# Sequence changes in a nanobody modelled against a putative phage head-tail adaptor

The starting design is a 116-residue nanobody that sits against a putative phage head-tail adaptor using all three CDR loops and part of its framework. Every structure and effect reported here is computed rather than measured.

Target: MNNVLFIDPGQLTSELALEAMQPLPDGMGGYAETWSEIAMVWGRIEPVSSTQKDFGARPQPEVTHRILMCFREDISTDKRLRKAGRIFALRSVHDPDESGRYLICLAREEGR

Starting design: QLQLVESGGGLVQAGGSMRLSCAASGTSRIYSAGWHRQAPGKQRELVAKIGVTLTNYDDSVKGRFTISRDNTKNTVYLQMNSLKVEDTAVYYCAADFYDGDGDPYWGQGTQVTVSS

Numbering is sequential along each chain, and residues belong to the binder unless assigned to the target. In CDR1, Y31 rests against target E15, K83 and A84. In CDR2, K49 reaches target L12 and W42, while the backbone of residues 52 to 54 hydrogen-bonds to target E15. In CDR3, D96 and D103 form salt bridges with target K83 and R44, respectively. Each design is made from and compared with the best so far, called the reference.

## 1. G100S

G100, in CDR3, hydrogen-bonds through its backbone to target R86. The predicted interaction with the target benefits from G100S, and this design becomes the reference. Serine keeps that bond and adds a backbone bond to target K83, perhaps because it restricts a flexible loop.

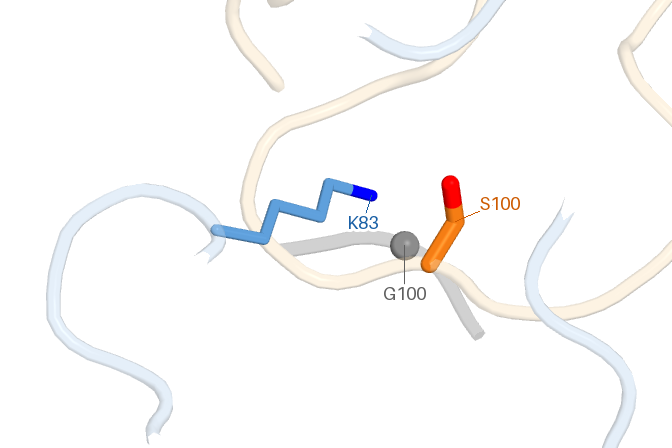
G100S beside target K83, with the old side chain gray, the new one orange and the target residue blue. Each close-up shows one of several predicted models, with close polar atoms joined by dashes; the text follows the consensus of the predictions, so the two can differ.

## 2. V52E, T53Y and Y98E

In CDR2, V52 and T53 hydrogen-bond to target E15, while Y98 in CDR3 lies against target A84. The binder bearing V52E, T53Y and Y98E is predicted to engage the target more tightly than the reference, and all three changes are kept.

Y53 trades a side-chain hydrogen bond for packing against target E15 and M40. E98 adds a backbone bond to target R86, and Y31 gains a bond to target A84. These gains may outweigh the like charges of E52 and target E15, although no change is isolated.

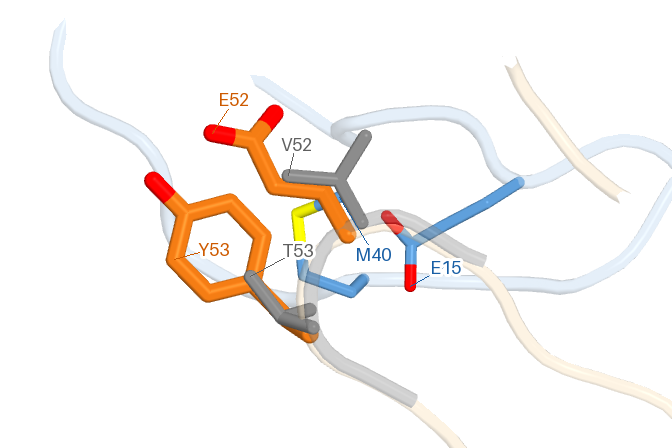
T53Y and V52E with target E15 and M40.

## 3. F97D

F97, in CDR3, makes a backbone hydrogen bond to target K83. In silico, F97D should raise affinity, and it is carried forward. D97 makes the same bond, but its neighbours adjust: D99 replaces S100 in bonding to target R86, and D101 settles against target I45. Aspartate may favor this loop arrangement and suit the basic surface nearby.

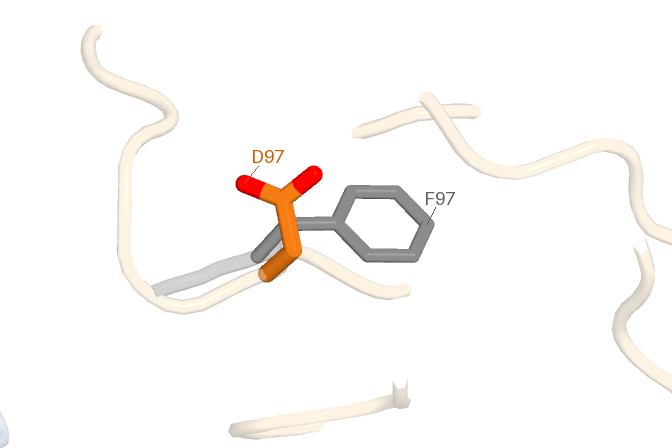
F97D, with no target residue close enough to be drawn.

## 4. I50W, E52Y and L54E

In CDR2, I50 grazes target W42, E52 and L54 make backbone bonds to target E15, and L54 covers target M40, V41 and W42. The predicted affinity of the I50W/E52Y/L54E variant comes out far behind that of the reference, which stands. No reliable pose emerges. Added bulk or a carboxylate near target E15 could be responsible.

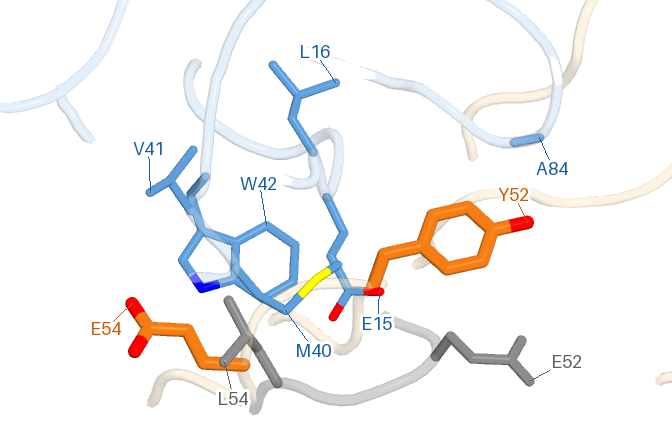
E52Y and L54E laid onto the reference pose, with target E15, M40, V41 and W42.

## 5. K49D

K49, in CDR2, hydrogen-bonds to the backbone of target L12 and lies along target T13 and W42. Carrying K49D, the binder is greatly impaired in predicted binding, and the change is dropped. The variant cannot be placed with confidence. Aspartate probably lacks both the reach and the hydrogen-bond donor that lysine supplies.

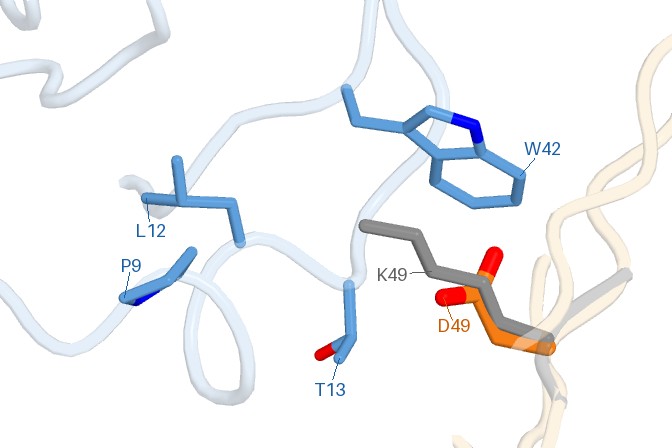
K49D laid onto the reference pose, with target P9, L12, T13 and W42.

## 6. Y53T, D97F and E98Y

These changes restore three starting residues. In the reference, Y53 contacts target E15 and M40, D97 target K83, and E98 target A84 and R86. The modelled interaction suffers greatly, and the reference is retained.

T53 regains its side-chain bond to target E15 but loses the tyrosine's packing. Residues 98 and 99 stop bonding to target R86, although S100 resumes, and D101 leaves target I45. Design 3 suggests that D97F contributes to the loss.

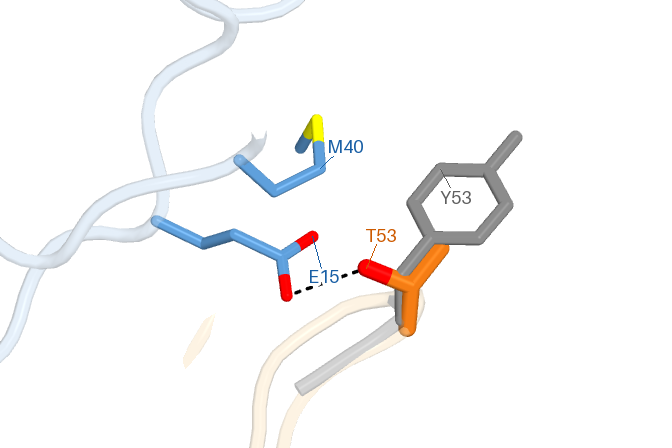
Y53T with target E15 and M40.

## 7. S32L, I50V and D99V

S32 in CDR1 bonds to the backbone of target E15, I50 brushes target W42, and the D99 backbone bonds to target R86. The binder bearing S32L, I50V and D99V is expected to engage the target far less tightly than the reference and is set aside. Its pose is uncertain. Leucine may crowd position 32, but the other changes cannot be excluded.

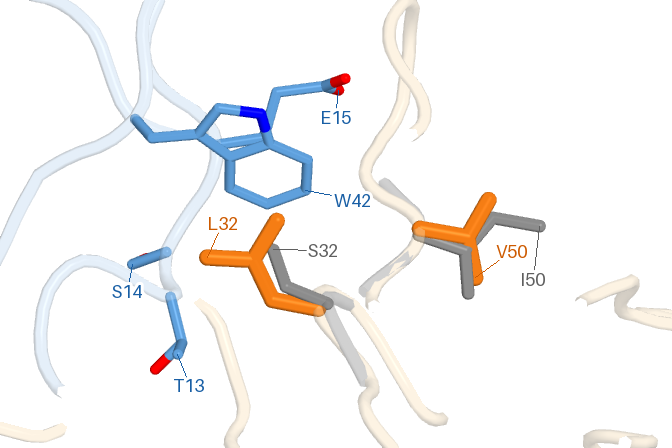
S32L and I50V laid onto the reference pose, with target T13, S14, E15 and W42.

## 8. S100Q

S100 holds target K83 through a backbone hydrogen bond. In silico, S100Q should not appreciably alter affinity, so serine stays. Glutamine preserves the bond, suggesting that the main chain matters more here than side-chain length.

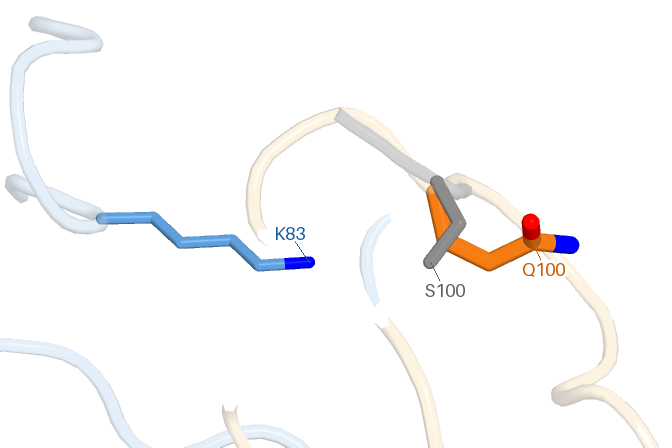
S100Q with target K83.

## 9. Y31H, D97Q and E98W

Y31 bonds to the backbones of target E15 and A84 and rests against both and target K83. D97 and E98 make backbone bonds to target K83 and R86, respectively. The computed affinity of the Y31H/D97Q/E98W variant comes out far behind, and none of the changes is kept.

H31 loses both hydrogen bonds and the packing against target A84, while residues 98 and 99 release target R86. The shorter ring and the loss of two negative charges may both contribute.

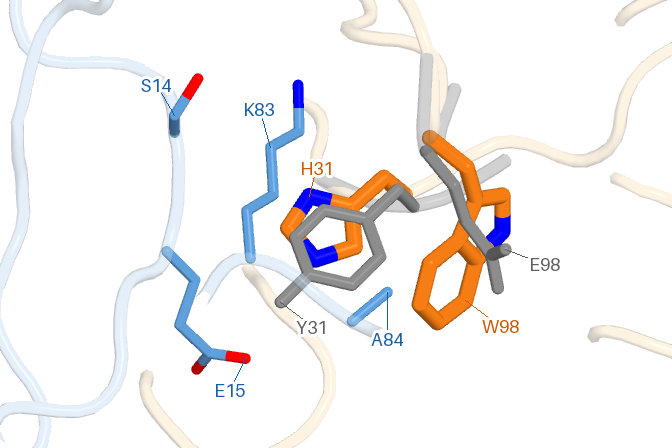
Y31H and E98W with target S14, E15, K83 and A84.

## 10. Y31R

Here only Y31 changes, removing the ring that spans target E15, K83 and A84. Carrying Y31R, the binder is greatly impaired in modelled binding, so tyrosine remains. R31 finds no lasting contact, the pose shifts, and S32, K49 and D101 each lose an interaction. A flexible cation near target K83 seems a poor substitute for a ring that both packs and hydrogen-bonds.

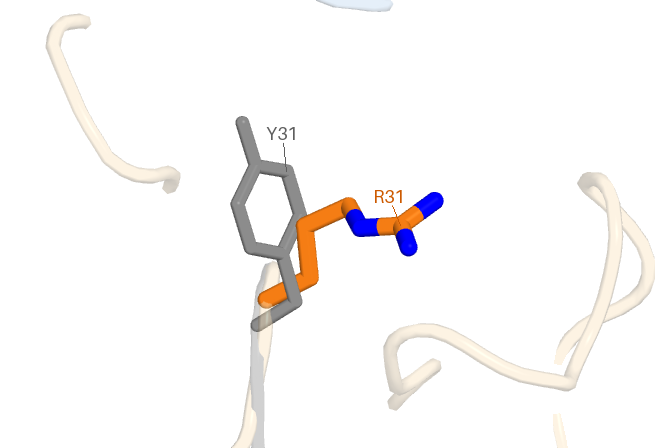
Y31R with the reference binder laid onto the new pose and no target residue close enough to be drawn.

## 11. L54R, E98D and S100R

L54 lies against target E15, M40, V41 and W42, E98 contacts target A84 and R86, and S100 bonds to target K83. The predicted interaction is essentially unaffected by L54R, E98D and S100R together, and the reference stands.

All three positions keep their backbone bonds. R54 retains packing only with target M40, but N56 now meets target W42 and L46 meets target T13, which may compensate.

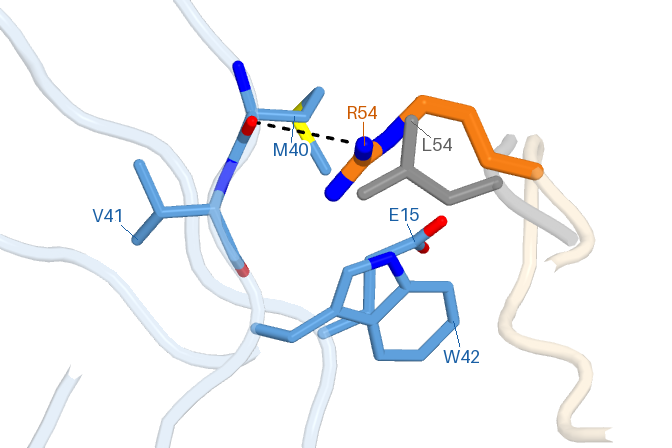
L54R with target E15, M40, V41 and W42.

## 12. D101H

D101, in CDR3, forms a salt bridge with target R86, hydrogen-bonds to target H65 and touches target I45 and P47. The binder bearing D101H is predicted to engage the target less tightly than the reference and is not kept. Histidine preserves the packing but neither polar interaction, which points to the carboxylate as the useful feature.

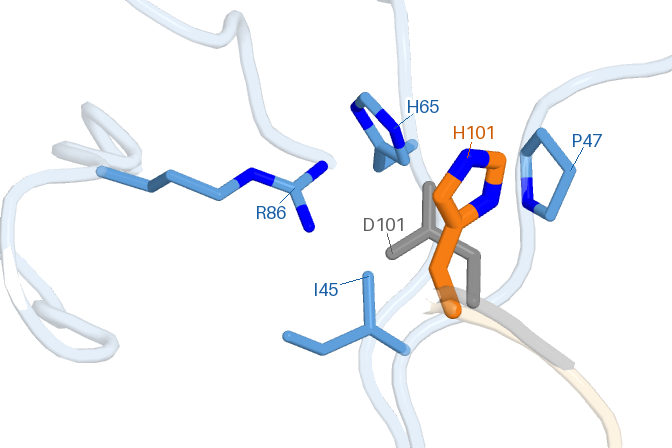
D101H with target I45, P47, H65 and R86.

## 13. E98Y

E98 rests on target A84 and makes a backbone bond to target R86. In silico, E98Y should leave affinity about the same, and glutamate is retained. Tyrosine keeps the packing and loses the bond, while S32 and L46 gain contacts with target S14 and T13, respectively. E98Y alone therefore does not explain design 6.

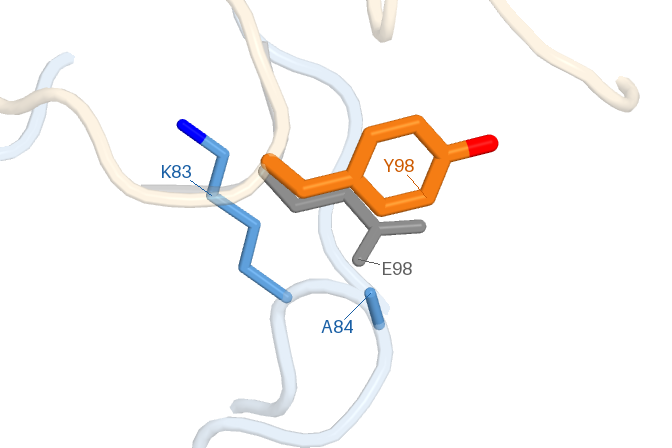
E98Y with target K83 and A84.

## 14. Y53N

Y53 lies against target E15 and M40, with a backbone bond to the former. The predicted affinity of the Y53N variant comes out about even with that of the reference, which is kept. Asparagine maintains these contacts and adds a side-chain bond to target E15, so an aromatic ring appears dispensable.

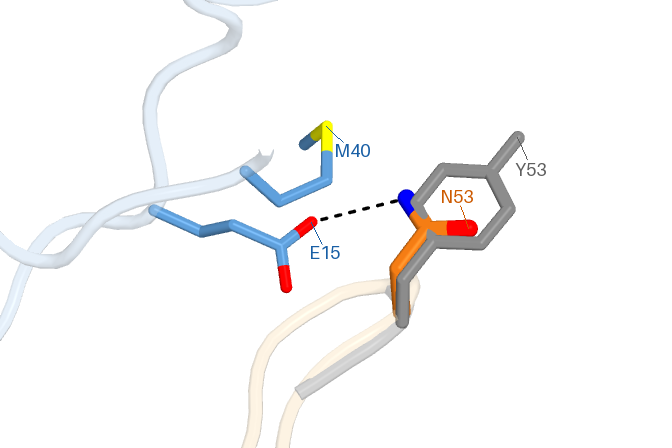
Y53N with target E15 and M40.

## 15. G51Q, Y53F and G102A

G51 in CDR2 lightly contacts target E15 and W42, Y53 meets target E15 and M40, and G102 in CDR3 pairs backbone to backbone with target I45. Carrying G51Q, Y53F and G102A, the binder is greatly impaired in computed binding, and the changes are discarded. No dependable pose is found. Since position 53 tolerates asparagine, crowding or strain at either glycine site is the likelier cause.

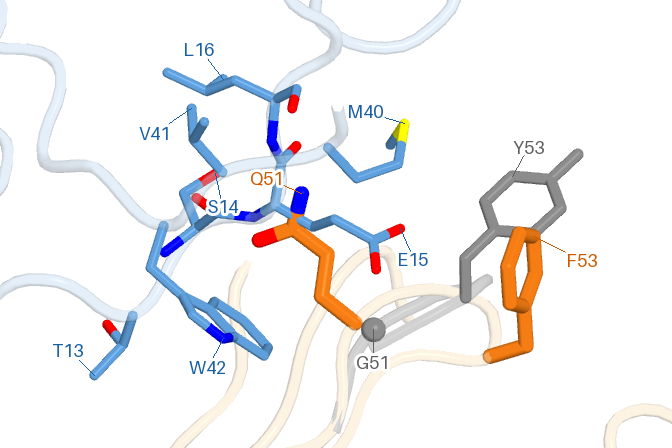
Y53F and G51Q laid onto the reference pose, with target residues including E15, M40 and W42.

## 16. K49Y

K49Y replaces the lysine that bonds to target L12 and runs alongside target T13 and W42. The predicted interaction suffers greatly, and lysine stays. As with aspartate, the binding geometry is unresolved. Both results suggest a need for a long, slender, positively charged side chain.

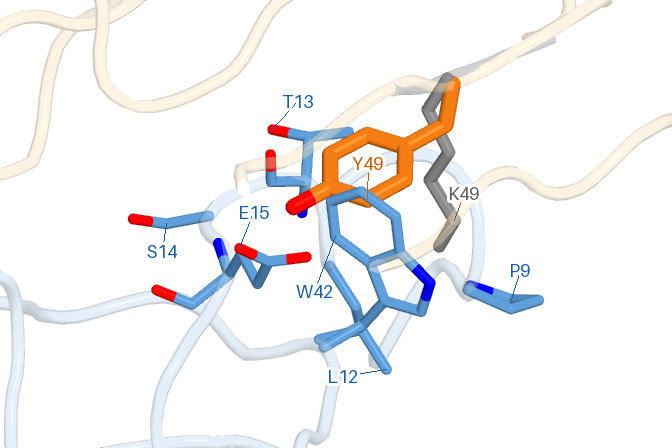
K49Y laid onto the reference pose, with target residues including L12, T13 and W42.

## 17. S32V

S32 hydrogen-bonds to the backbone of target E15. The binder bearing S32V is expected to engage the target less tightly than the reference and is not adopted. Valine presses against target T13, S14, E15 and W42 but loses that bond, and Y31 loses its hold on target E15 and K83. Despite new contacts elsewhere, the branched side chain probably unsettles its neighbour.

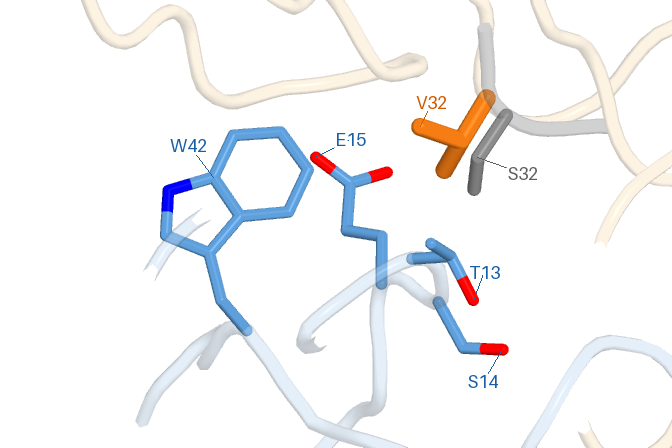
S32V with target T13, S14, E15 and W42.

## Final design and target preferences

The best design overall is design 3, which carries V52E, T53Y, F97D, Y98E and G100S. It is predicted to bind far better than the starting design, with a confidently modelled interface.

Final design: QLQLVESGGGLVQAGGSMRLSCAASGTSRIYSAGWHRQAPGKQRELVAKIGEYLTNYDDSVKGRFTISRDNTKNTVYLQMNSLKVEDTAVYYCAADDEDSDGDPYWGQGTQVTVSS

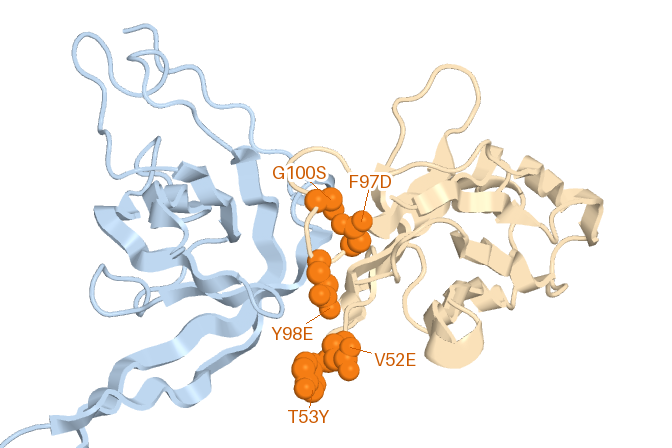
The final complex, with the target pale blue, the binder pale orange and side chains that differ from the start as orange spheres.

The predictions favor tyrosine at binder position 31 to span target E15, K83 and A84, a small hydrogen-bonding serine at 32, and lysine at 49 to reach target L12 and W42. They also favor an acidic CDR3: D96, D101 and D103 pair with target K83, R86 and R44, respectively, and aspartate is preferred to phenylalanine at 97. The backbone of residues 52 to 54 holds target E15, while positions 53, 98 and 100 each accept quite different side chains.

The predictions argue against arginine at 31, valine at 32, aspartate or tyrosine at 49, and loss of the carboxylate at 101. Enlarging I50, G51 or G102, or placing an acid at 54, also looks risky, although that evidence comes only from combined changes.